# Reshaping an antibody interface, swap by swap

The target was the exodeoxyribonuclease 7 small subunit from Hahellaceae, possibly just one domain of it.

Target sequence: MKLADFENTLQQLEGLVQKLERGDLSLDESLSVYEQGISLSRHCQQALQTAEQKVTLLSREAIAALQKSGDGKVPTPEEEAGR

Starting antibody Fv, numbered sequentially along each chain: VH: DVQLQESGPSLVKPSQTLSLTCSVTGDSFSSRNWSWIRKFPGNRLEYMGFVTKNDEAVYNPSLKSRISITRDTSKNQYYLDLNSVTTEDTATYYCANVGGDYWGQGTLVTVSA VL: DIVLTQSPATLSVTPGNSVSLSCRASQSVPAVLHWYQQKSHESPRLLIKYAKRLASGIPSRFSGSGSGTDFTLSINSVETEDFGMYFCQQDLIIPYTFGGGTKLEIK

The predicted pose of the binder on its target:
Amino acid sequence: MKLADFENTLQQLEGLVQKLERGDLSLDESLSVYEQGISLSRHCQQALQTAEQKVTLLSREAIAALQKSGDGKVPTPEEEAGR
Amino acid sequence: DVQLQESGPSLVKPSQTLSLTCSVTGDSFSSRNWSWIRKFPGNRLEYMGFVTKNDEAVYNPSLKSRISITRDTSKNQYYLDLNSVTTEDTATYYCANVGGDYWGQGTLVTVSA
Amino acid sequence: DIVLTQSPATLSVTPGNSVSLSCRASQSVPAVLHWYQQKSHESPRLLIKYAKRLASGIPSRFSGSGSGTDFTLSINSVETEDFGMYFCQQDLIIPYTFGGGTKLEIK
Repeated sequence: MKLADFENTLQQLEGLVQKLERGDLSLDESLSVYEQGISLSRHCQQALQTAEQKVTLLSREAIAALQKSGDGKVPTPEEEAGR
Repeated sequence: DVQLQESGPSLVKPSQTLSLTCSVTGDSFSSRNWSWIRKFPGNRLEYMGFVTKNDEAVYNPSLKSRISITRDTSKNQYYLDLNSVTTEDTATYYCANVGGDYWGQGTLVTVSA
Repeated sequence: DIVLTQSPATLSVTPGNSVSLSCRASQSVPAVLHWYQQKSHESPRLLIKYAKRLASGIPSRFSGSGSGTDFTLSINSVETEDFGMYFCQQDLIIPYTFGGGTKLEIK
């Protein structure tokens, strides 16, 4: 899931939560909205886990770059993003 | 059975405030969320915003600086105020519940000098 | 803003035939998409809610399908009272939006 897709999914989840909180739903409609919310929440959790793994990898690369440079300032992480 | 009726002026001058009232008869006014929707010439519909049963108003961002939606549960009425109107605000204005089950008949408001 | 694109803009049909109307969303709206009918000089009438749930009092010749971005309203055996405008609408993400409509007319 790309970052833009994550933001869109979070926006959808926020919309579903607002519908549940505001009411005007039948019981069947509320259950359907809730089920969709659970599905979107799981997708968000998976995307966050993937992003967390990527950040861990980029942090290891940044530390390695600092160790090779000896004593310089922290390199910008954009050169590491190619992974 | 729930019935909605829009009322207000049919002609408003540019730069004035358009003010409409929706009167709701039947039941459940205080427990429902209520909206304003308008239809422009050319059959384009725009969702303007709504007021919740907790008096929270939610507006279309394109209108946020000009729009106010409020309610009075003692009268079973809710209101639209649209400030600083132009001829582009000429439309048929509808009140409806947020779920879309009940609609008023609509009222044509013309903005003209 | 979520743009809902309806096609075709106009659909000519002989009563008794079946038709399908398309609504495509610019981004996913799961199943939070509704269909309205509006006849000349009348208010909109809710037909289908949440993509496929028939609204109260609506004849079973109307049905809805789809999810995500692609949605369809189907009318089996069109009757003369069915002619008019049809709009899809999403109320998931502010601002809530309508499609541009499909005019169903007699051929």

All structures and binding effects here are model predictions, and experiments might show something different.

## The loops facing Q11, R22 and D24

Once heavy-chain T52->D + light-chain I93->K were introduced in round one, the antibody became a far weaker predicted binder. No reliable pose emerged. T52, in CDR-H2, had made no lasting contact, while I93, in CDR-L3, had rested against target Q11. Both swaps added charge, which can be costly to bury without a partner, but either could have been responsible.

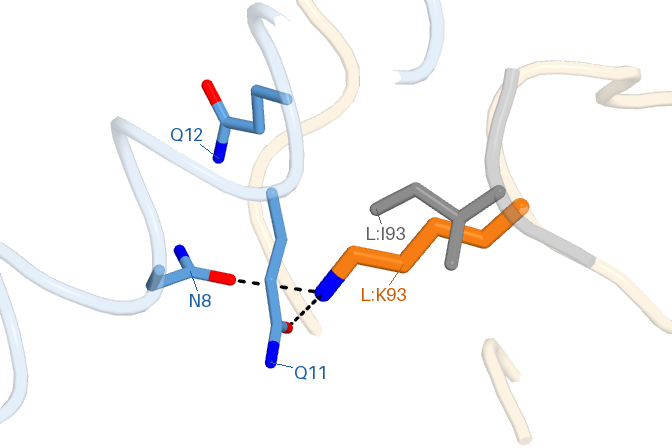
Light-chain I93->K near target N8, Q11 and Q12, with the old side chain gray, the new one orange and target residues blue. Only one of the repeated predictions is pictured each time, with dashes for its possible hydrogen bonds; some don't hold up in repeat predictions, and the text doesn't count them.

In round two, the light-chain Y50->F + Y96->H change left predicted affinity about the same. In CDR-L2, F50 kept the tyrosine's contacts with target K19, L25 and E29 and added V33. In CDR-L3, H96 lost the hydrogen bond to target R22, and light-chain A31 lost its backbone bond to target Q36. Gains and losses may have cancelled, and the starting design remained the current lead.

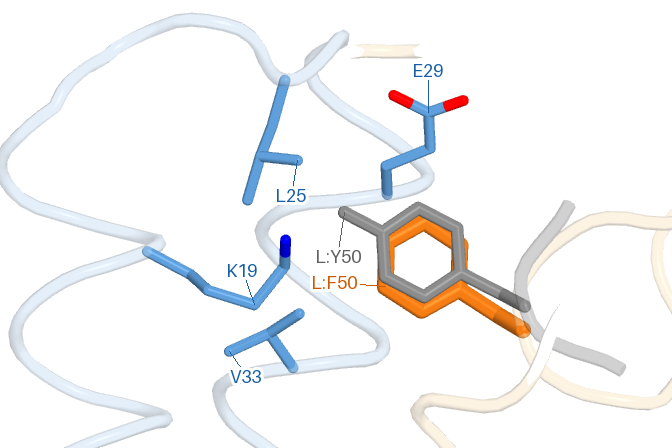
Light-chain Y50->F beside target K19, L25, E29 and V33.

Round three set heavy-chain G99->T + light-chain A31->K against the current lead, and the computed outcome was positive for binding. Glycine in CDR-H3 had offered no side chain, whereas threonine reached target D24. In CDR-L1, K31 preserved the backbone bond to target Q36 and also packed against that residue. Filling these two spaces plausibly outweighed a lost contact between light-chain Y50 and target L25. We carried both swaps forward.

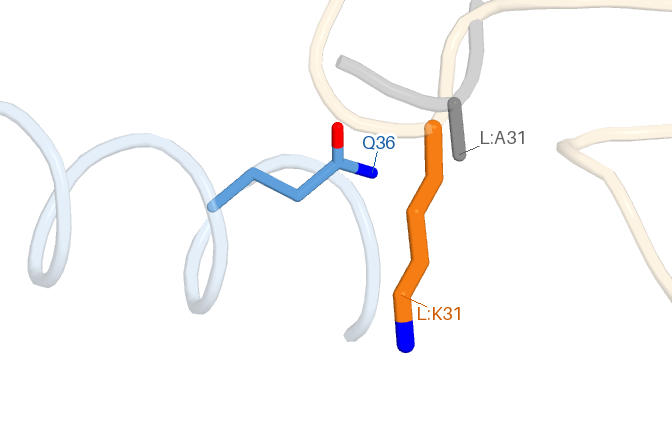
Light-chain A31->K next to target Q36.

## Around K19 and its neighbors

With heavy-chain N33->S + light-chain D91->E, in round four, predicted affinity fell sharply. In CDR-H1, S33 gave up asparagine's bond to the backbone of target R22 but held target D24 through both side chain and backbone. In CDR-L3, E91 kept the salt bridge to target K19 and added one to R22, yet lost aspartate's backbone bond to K19. Heavy-chain V98 gained contact with target R22, while packing against target D24, Q36 and D28 slipped elsewhere. Perhaps the longer acid nudged the interface out of register.

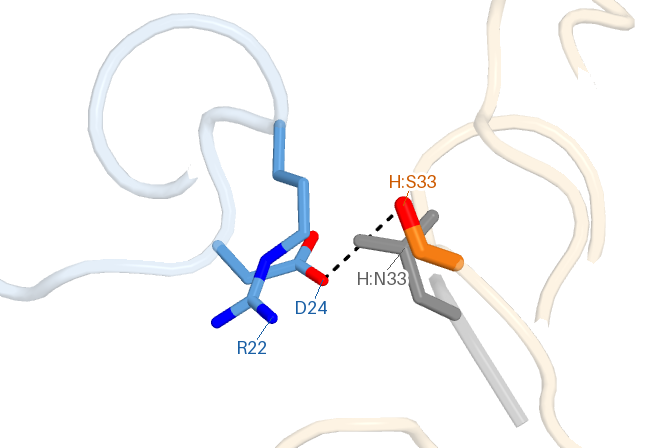
Heavy-chain N33->S with target R22 and D24.

Round five tried heavy-chain V98->D + light-chain V29->T + light-chain D91->I, and the modelled result was a large loss of binding, with no dependable pose. The valines had only grazed the target, V98 at R22 and D24, and V29 at Q36. Isoleucine could not replace D91's salt bridge to target K19, and D98 may have brought an acid too near target D24.

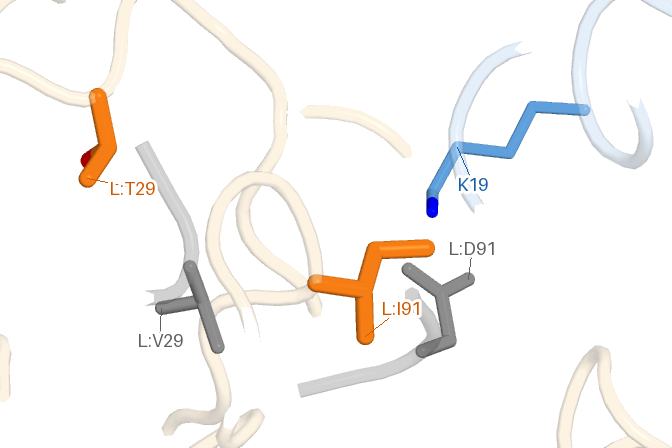
Light-chain D91->I + V29->T, shown with target K19.

Once round six brought in heavy-chain N33->S + heavy-chain T52->V + light-chain Y50->W, the antibody was predicted to bind more weakly. S33 behaved as before, and V52 settled against target R22. Y50 had been hydrogen bonding to target K19 and packing against K19, E29 and V33, but W50 retained only V33. Light-chain R53 gained a bond to target S32, while the same three packing contacts slipped as in round four. The larger ring may have fitted poorly, though it was not tested alone.

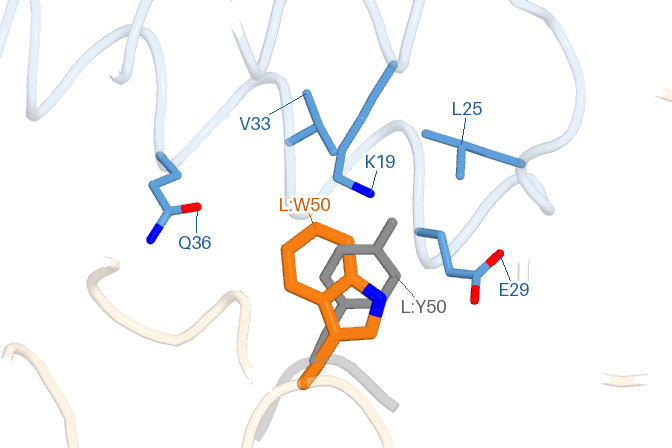
Light-chain Y50->W among target K19, L25, E29, V33 and Q36.

## The surface around Q12

In round seven, the light-chain P30->A + L92->T + Y96->I change greatly decreased computed affinity, leaving no trustworthy pose. P30, in CDR-L1, had lain against target Q12, Q36 and L40, and L92, in CDR-L3, had covered target Q12, G15 and L16. Smaller side chains probably gave up much of that snug fit, and I96 could not hydrogen bond to target R22 as tyrosine had.

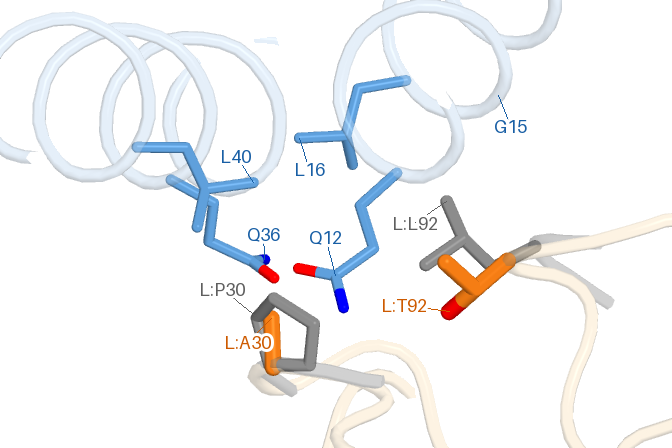
Light-chain L92->T + P30->A, overlaid on the earlier pose, with target Q12, G15, L16, Q36 and L40.

For light-chain S28->D + L92->F in round eight, the computed comparison with the current lead was strongly negative. Again the model could not place the antibody with confidence. S28, in CDR-L1, had made a backbone bond to target Q12, which aspartate could in principle keep. Glycine leaves a shallow hollow on a helix, so target G15 may have suited leucine better than a rigid ring, although the added charge could also have mattered.

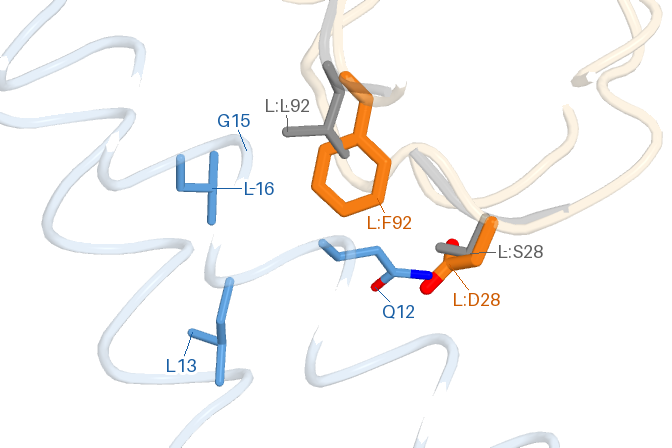
Light-chain L92->F + S28->D, overlaid on the earlier pose, with target Q12, L13, G15 and L16.

## The stretch from D28 to V33

With heavy-chain N33->S + heavy-chain V98->L + light-chain Y50->L, in round nine, predicted affinity rose. S33 again held target D24, and L98, like valine, only brushed target R22 and D24. L50 lost contact with target K19 but stayed against E29 and V33. Those contacts did not explain the gain. Still, S33 was evidently tolerated here, which pointed suspicion toward its companions in rounds four and six. All three swaps entered the current lead.

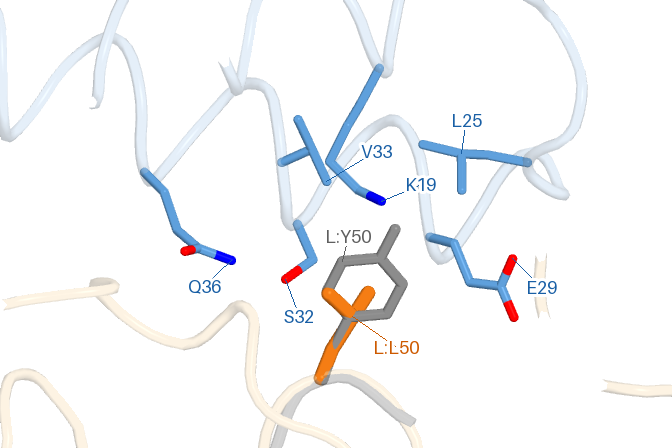
Light-chain Y50->L amid target K19, L25, E29, S32, V33 and Q36.

When the binder took on light-chain R53->M + Y96->F in round ten, the predicted result was an improvement in binding. In CDR-L2, methionine traded arginine's salt bridge with target D28 for packing against both D28 and E29. F96 lost the hydrogen bond to target R22, but heavy-chain K53 gained one to that residue's backbone. Heavy-chain D101 also ended up near the like charge of target E29. Polar contacts must repay the cost of shedding water, so the two lost ones may have been worth little. We kept both swaps.

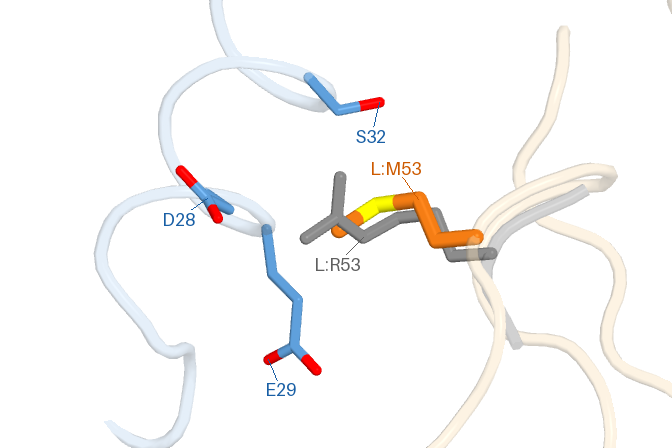
Light-chain R53->M alongside target D28, E29 and S32.

## Across the loop and both helices

Once heavy-chain T99->S + light-chain P30->Y were introduced in round eleven, predicted binding became far weaker, and no convincing pose remained. Serine lacked the methyl group of T99, which had packed against target D24. Tyrosine replaced a compact proline lying against target Q12 and L40, and may have crowded that spot or loosened the loop.

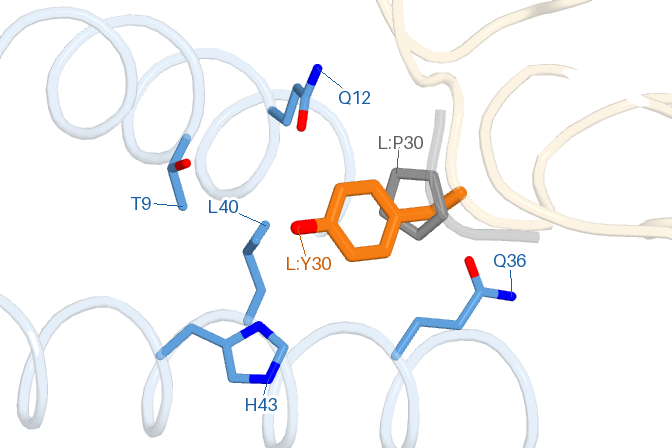
Light-chain P30->Y near target T9, Q12, Q36, L40 and H43.

In round twelve, the light-chain L50->Y + M53->L change did not appreciably alter modelled affinity. Tyrosine kept leucine's contacts with target E29 and V33, recovered its bond and packing with K19, and added S32. L53 stayed against target D28 but lost E29. The effects may have offset each other, and the current lead stood.

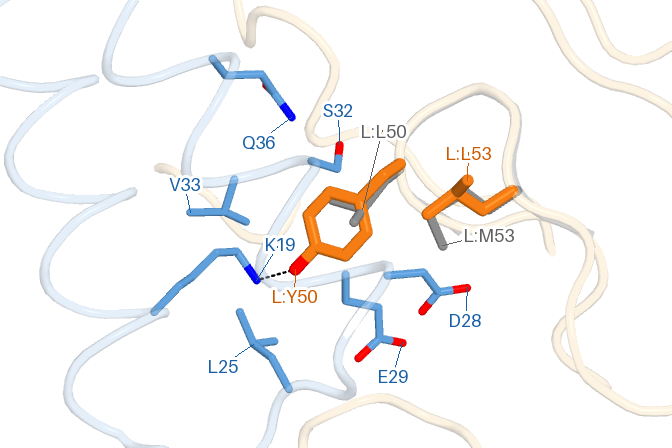
Light-chain L50->Y + M53->L with target K19, L25, D28, E29, S32, V33 and Q36.

Round thirteen compared heavy-chain K53->L + light-chain S28->T with the current lead, and the computed outcome was negative for binding. Leucine, in CDR-H2, could not reproduce lysine's hydrogen bond to the backbone of target R22. T28 kept the backbone bond to target Q12 and added packing, but light-chain K31 lost its bond to target Q36. The missing bonds plausibly cost more than was gained, even though heavy-chain D101 no longer sat close to target E29.

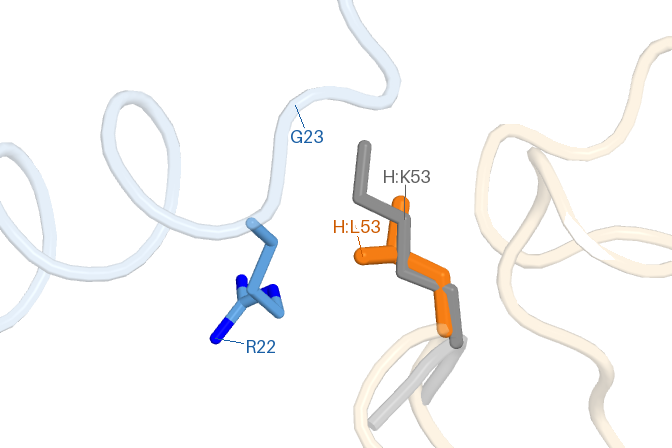
Heavy-chain K53->L beside target R22 and G23.

With heavy-chain L98->D + light-chain S28->H, in round fourteen, expected affinity fell steeply, and the antibody shifted position. L98 had by then been packing against target D24, but D98 instead met target T56 and the backbone of R60. H28 lost hold of target Q12, and heavy-chain S33 and K53 lost their bonds to target D24 and R22. As in round five, repulsion from target D24 was a reasonable suspect.

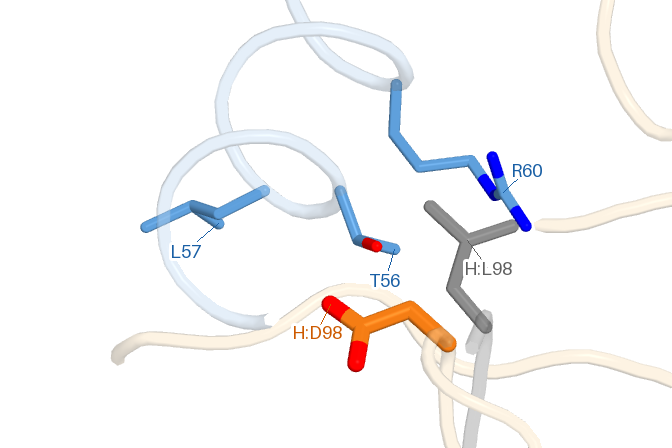
Heavy-chain L98->D with target T56, L57 and R60, the old binder overlaid on the new pose.

## The surroundings of K19 and D24

Round fifteen gave the binder light-chain H34->Y + L50->D + D91->S, and the prediction was a severe loss of binding, without a credible pose. H34, in CDR-L1, had only skimmed target K19. S91 removed the charge paired with that lysine, while D50 put an acid where leucine had rested against target E29 and V33. Either electrostatic change could have hurt.

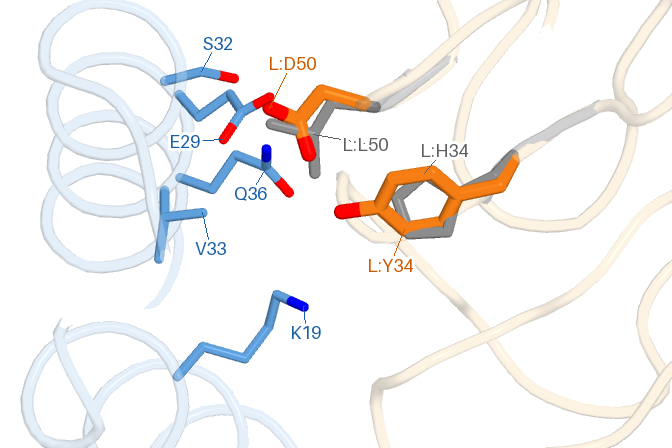
Light-chain L50->D + H34->Y, overlaid on the earlier pose, with target K19, E29, S32, V33 and Q36.

Once light-chain S28->R + D91->Y arrived in round sixteen, the antibody was computed to be a much weaker binder. Its placement was too uncertain to read new contacts. Both positions had grown bulkier, one beside target Q12 and the other at target K19, where tyrosine could not supply aspartate's salt bridge.

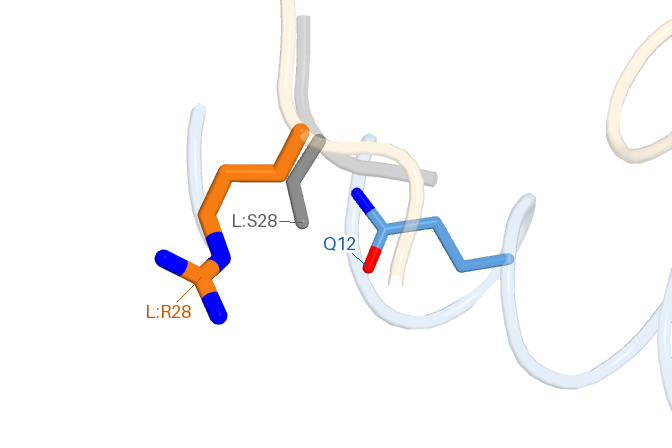
Light-chain S28->R, overlaid on the earlier pose, next to target Q12.

In round seventeen, the light-chain D91->R + I93->M change drastically decreased predicted affinity and gave no secure pose. Methionine was a fairly conservative replacement for the isoleucine against target Q11. Arginine, however, put a positive charge where aspartate had paired with target K19, making it the likelier cause.

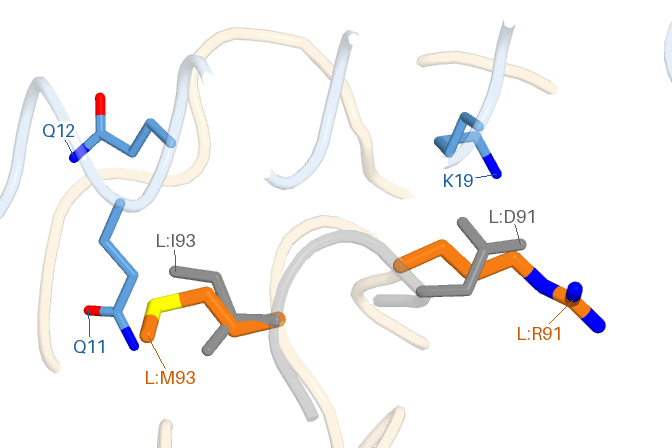
Light-chain I93->M + D91->R, overlaid on the earlier pose, with target Q11, Q12 and K19.

Round eighteen weighed heavy-chain S33->R + light-chain Q27->S against the current lead, and computed binding came out worse. R33 kept the backbone bond to target D24, made a salt bridge with it, and both packed against and bonded to target R22. But heavy-chain K53 lost its bond to that arginine, and heavy-chain L98 lost its packing on target D24. S27, in CDR-L1, gave up only faint contacts with target N8 and Q11. The large R33 may have made its contacts at its neighbors' expense.

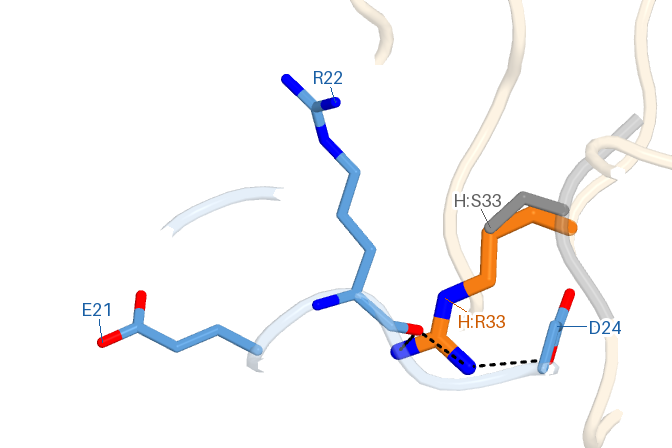
Heavy-chain S33->R facing target E21, R22 and D24.

## The whole interface

The best design came from round ten. It carried heavy-chain N33->S + V98->L + G99->T and light-chain A31->K + Y50->L + R53->M + Y96->F. It was predicted to bind far better than the start, with moderate confidence in its interface.

Final sequence: VH: DVQLQESGPSLVKPSQTLSLTCSVTGDSFSSRSWSWIRKFPGNRLEYMGFVTKNDEAVYNPSLKSRISITRDTSKNQYYLDLNSVTTEDTATYYCANLTGDYWGQGTLVTVSA VL: DIVLTQSPATLSVTPGNSVSLSCRASQSVPKVLHWYQQKSHESPRLLIKLAKMLASGIPSRFSGSGSGTDFTLSINSVETEDFGMYFCQQDLIIPFTFGGGTKLEIK

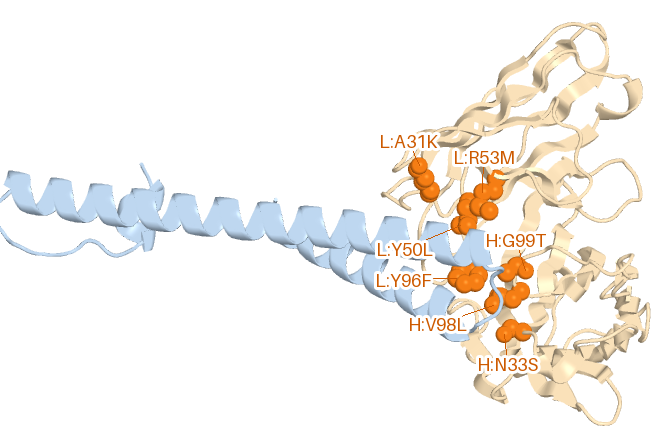
The final complex, with the target pale blue, the binder pale orange and side chains that differ from the start as orange spheres.

So what did this target want? Every swap came with others, so these preferences remain inferences. The predictions favored aspartate at light-chain 91, opposite target K19. Every variant replacing it fared far worse, even with glutamate. They also favored keeping light-chain S28, P30, L92 and I93 fitted around target Q11, Q12, G15, L16 and L40, with K31 against target Q36.

Along target D28, E29 and V33, the predictions favored leucine or tyrosine at light-chain 50 and methionine at 53, with light-chain K49 supplying a salt bridge to E29. Around target R22 and D24, they favored a small hydrogen-bonding serine at heavy-chain 33, a lysine donor at heavy-chain 53, and packing from heavy-chain F50, L98 and T99.

They disfavored new acids facing target D24 or E29, bulky replacements near target Q12 and G15, and extra salt bridges that came at the cost of neighboring contacts.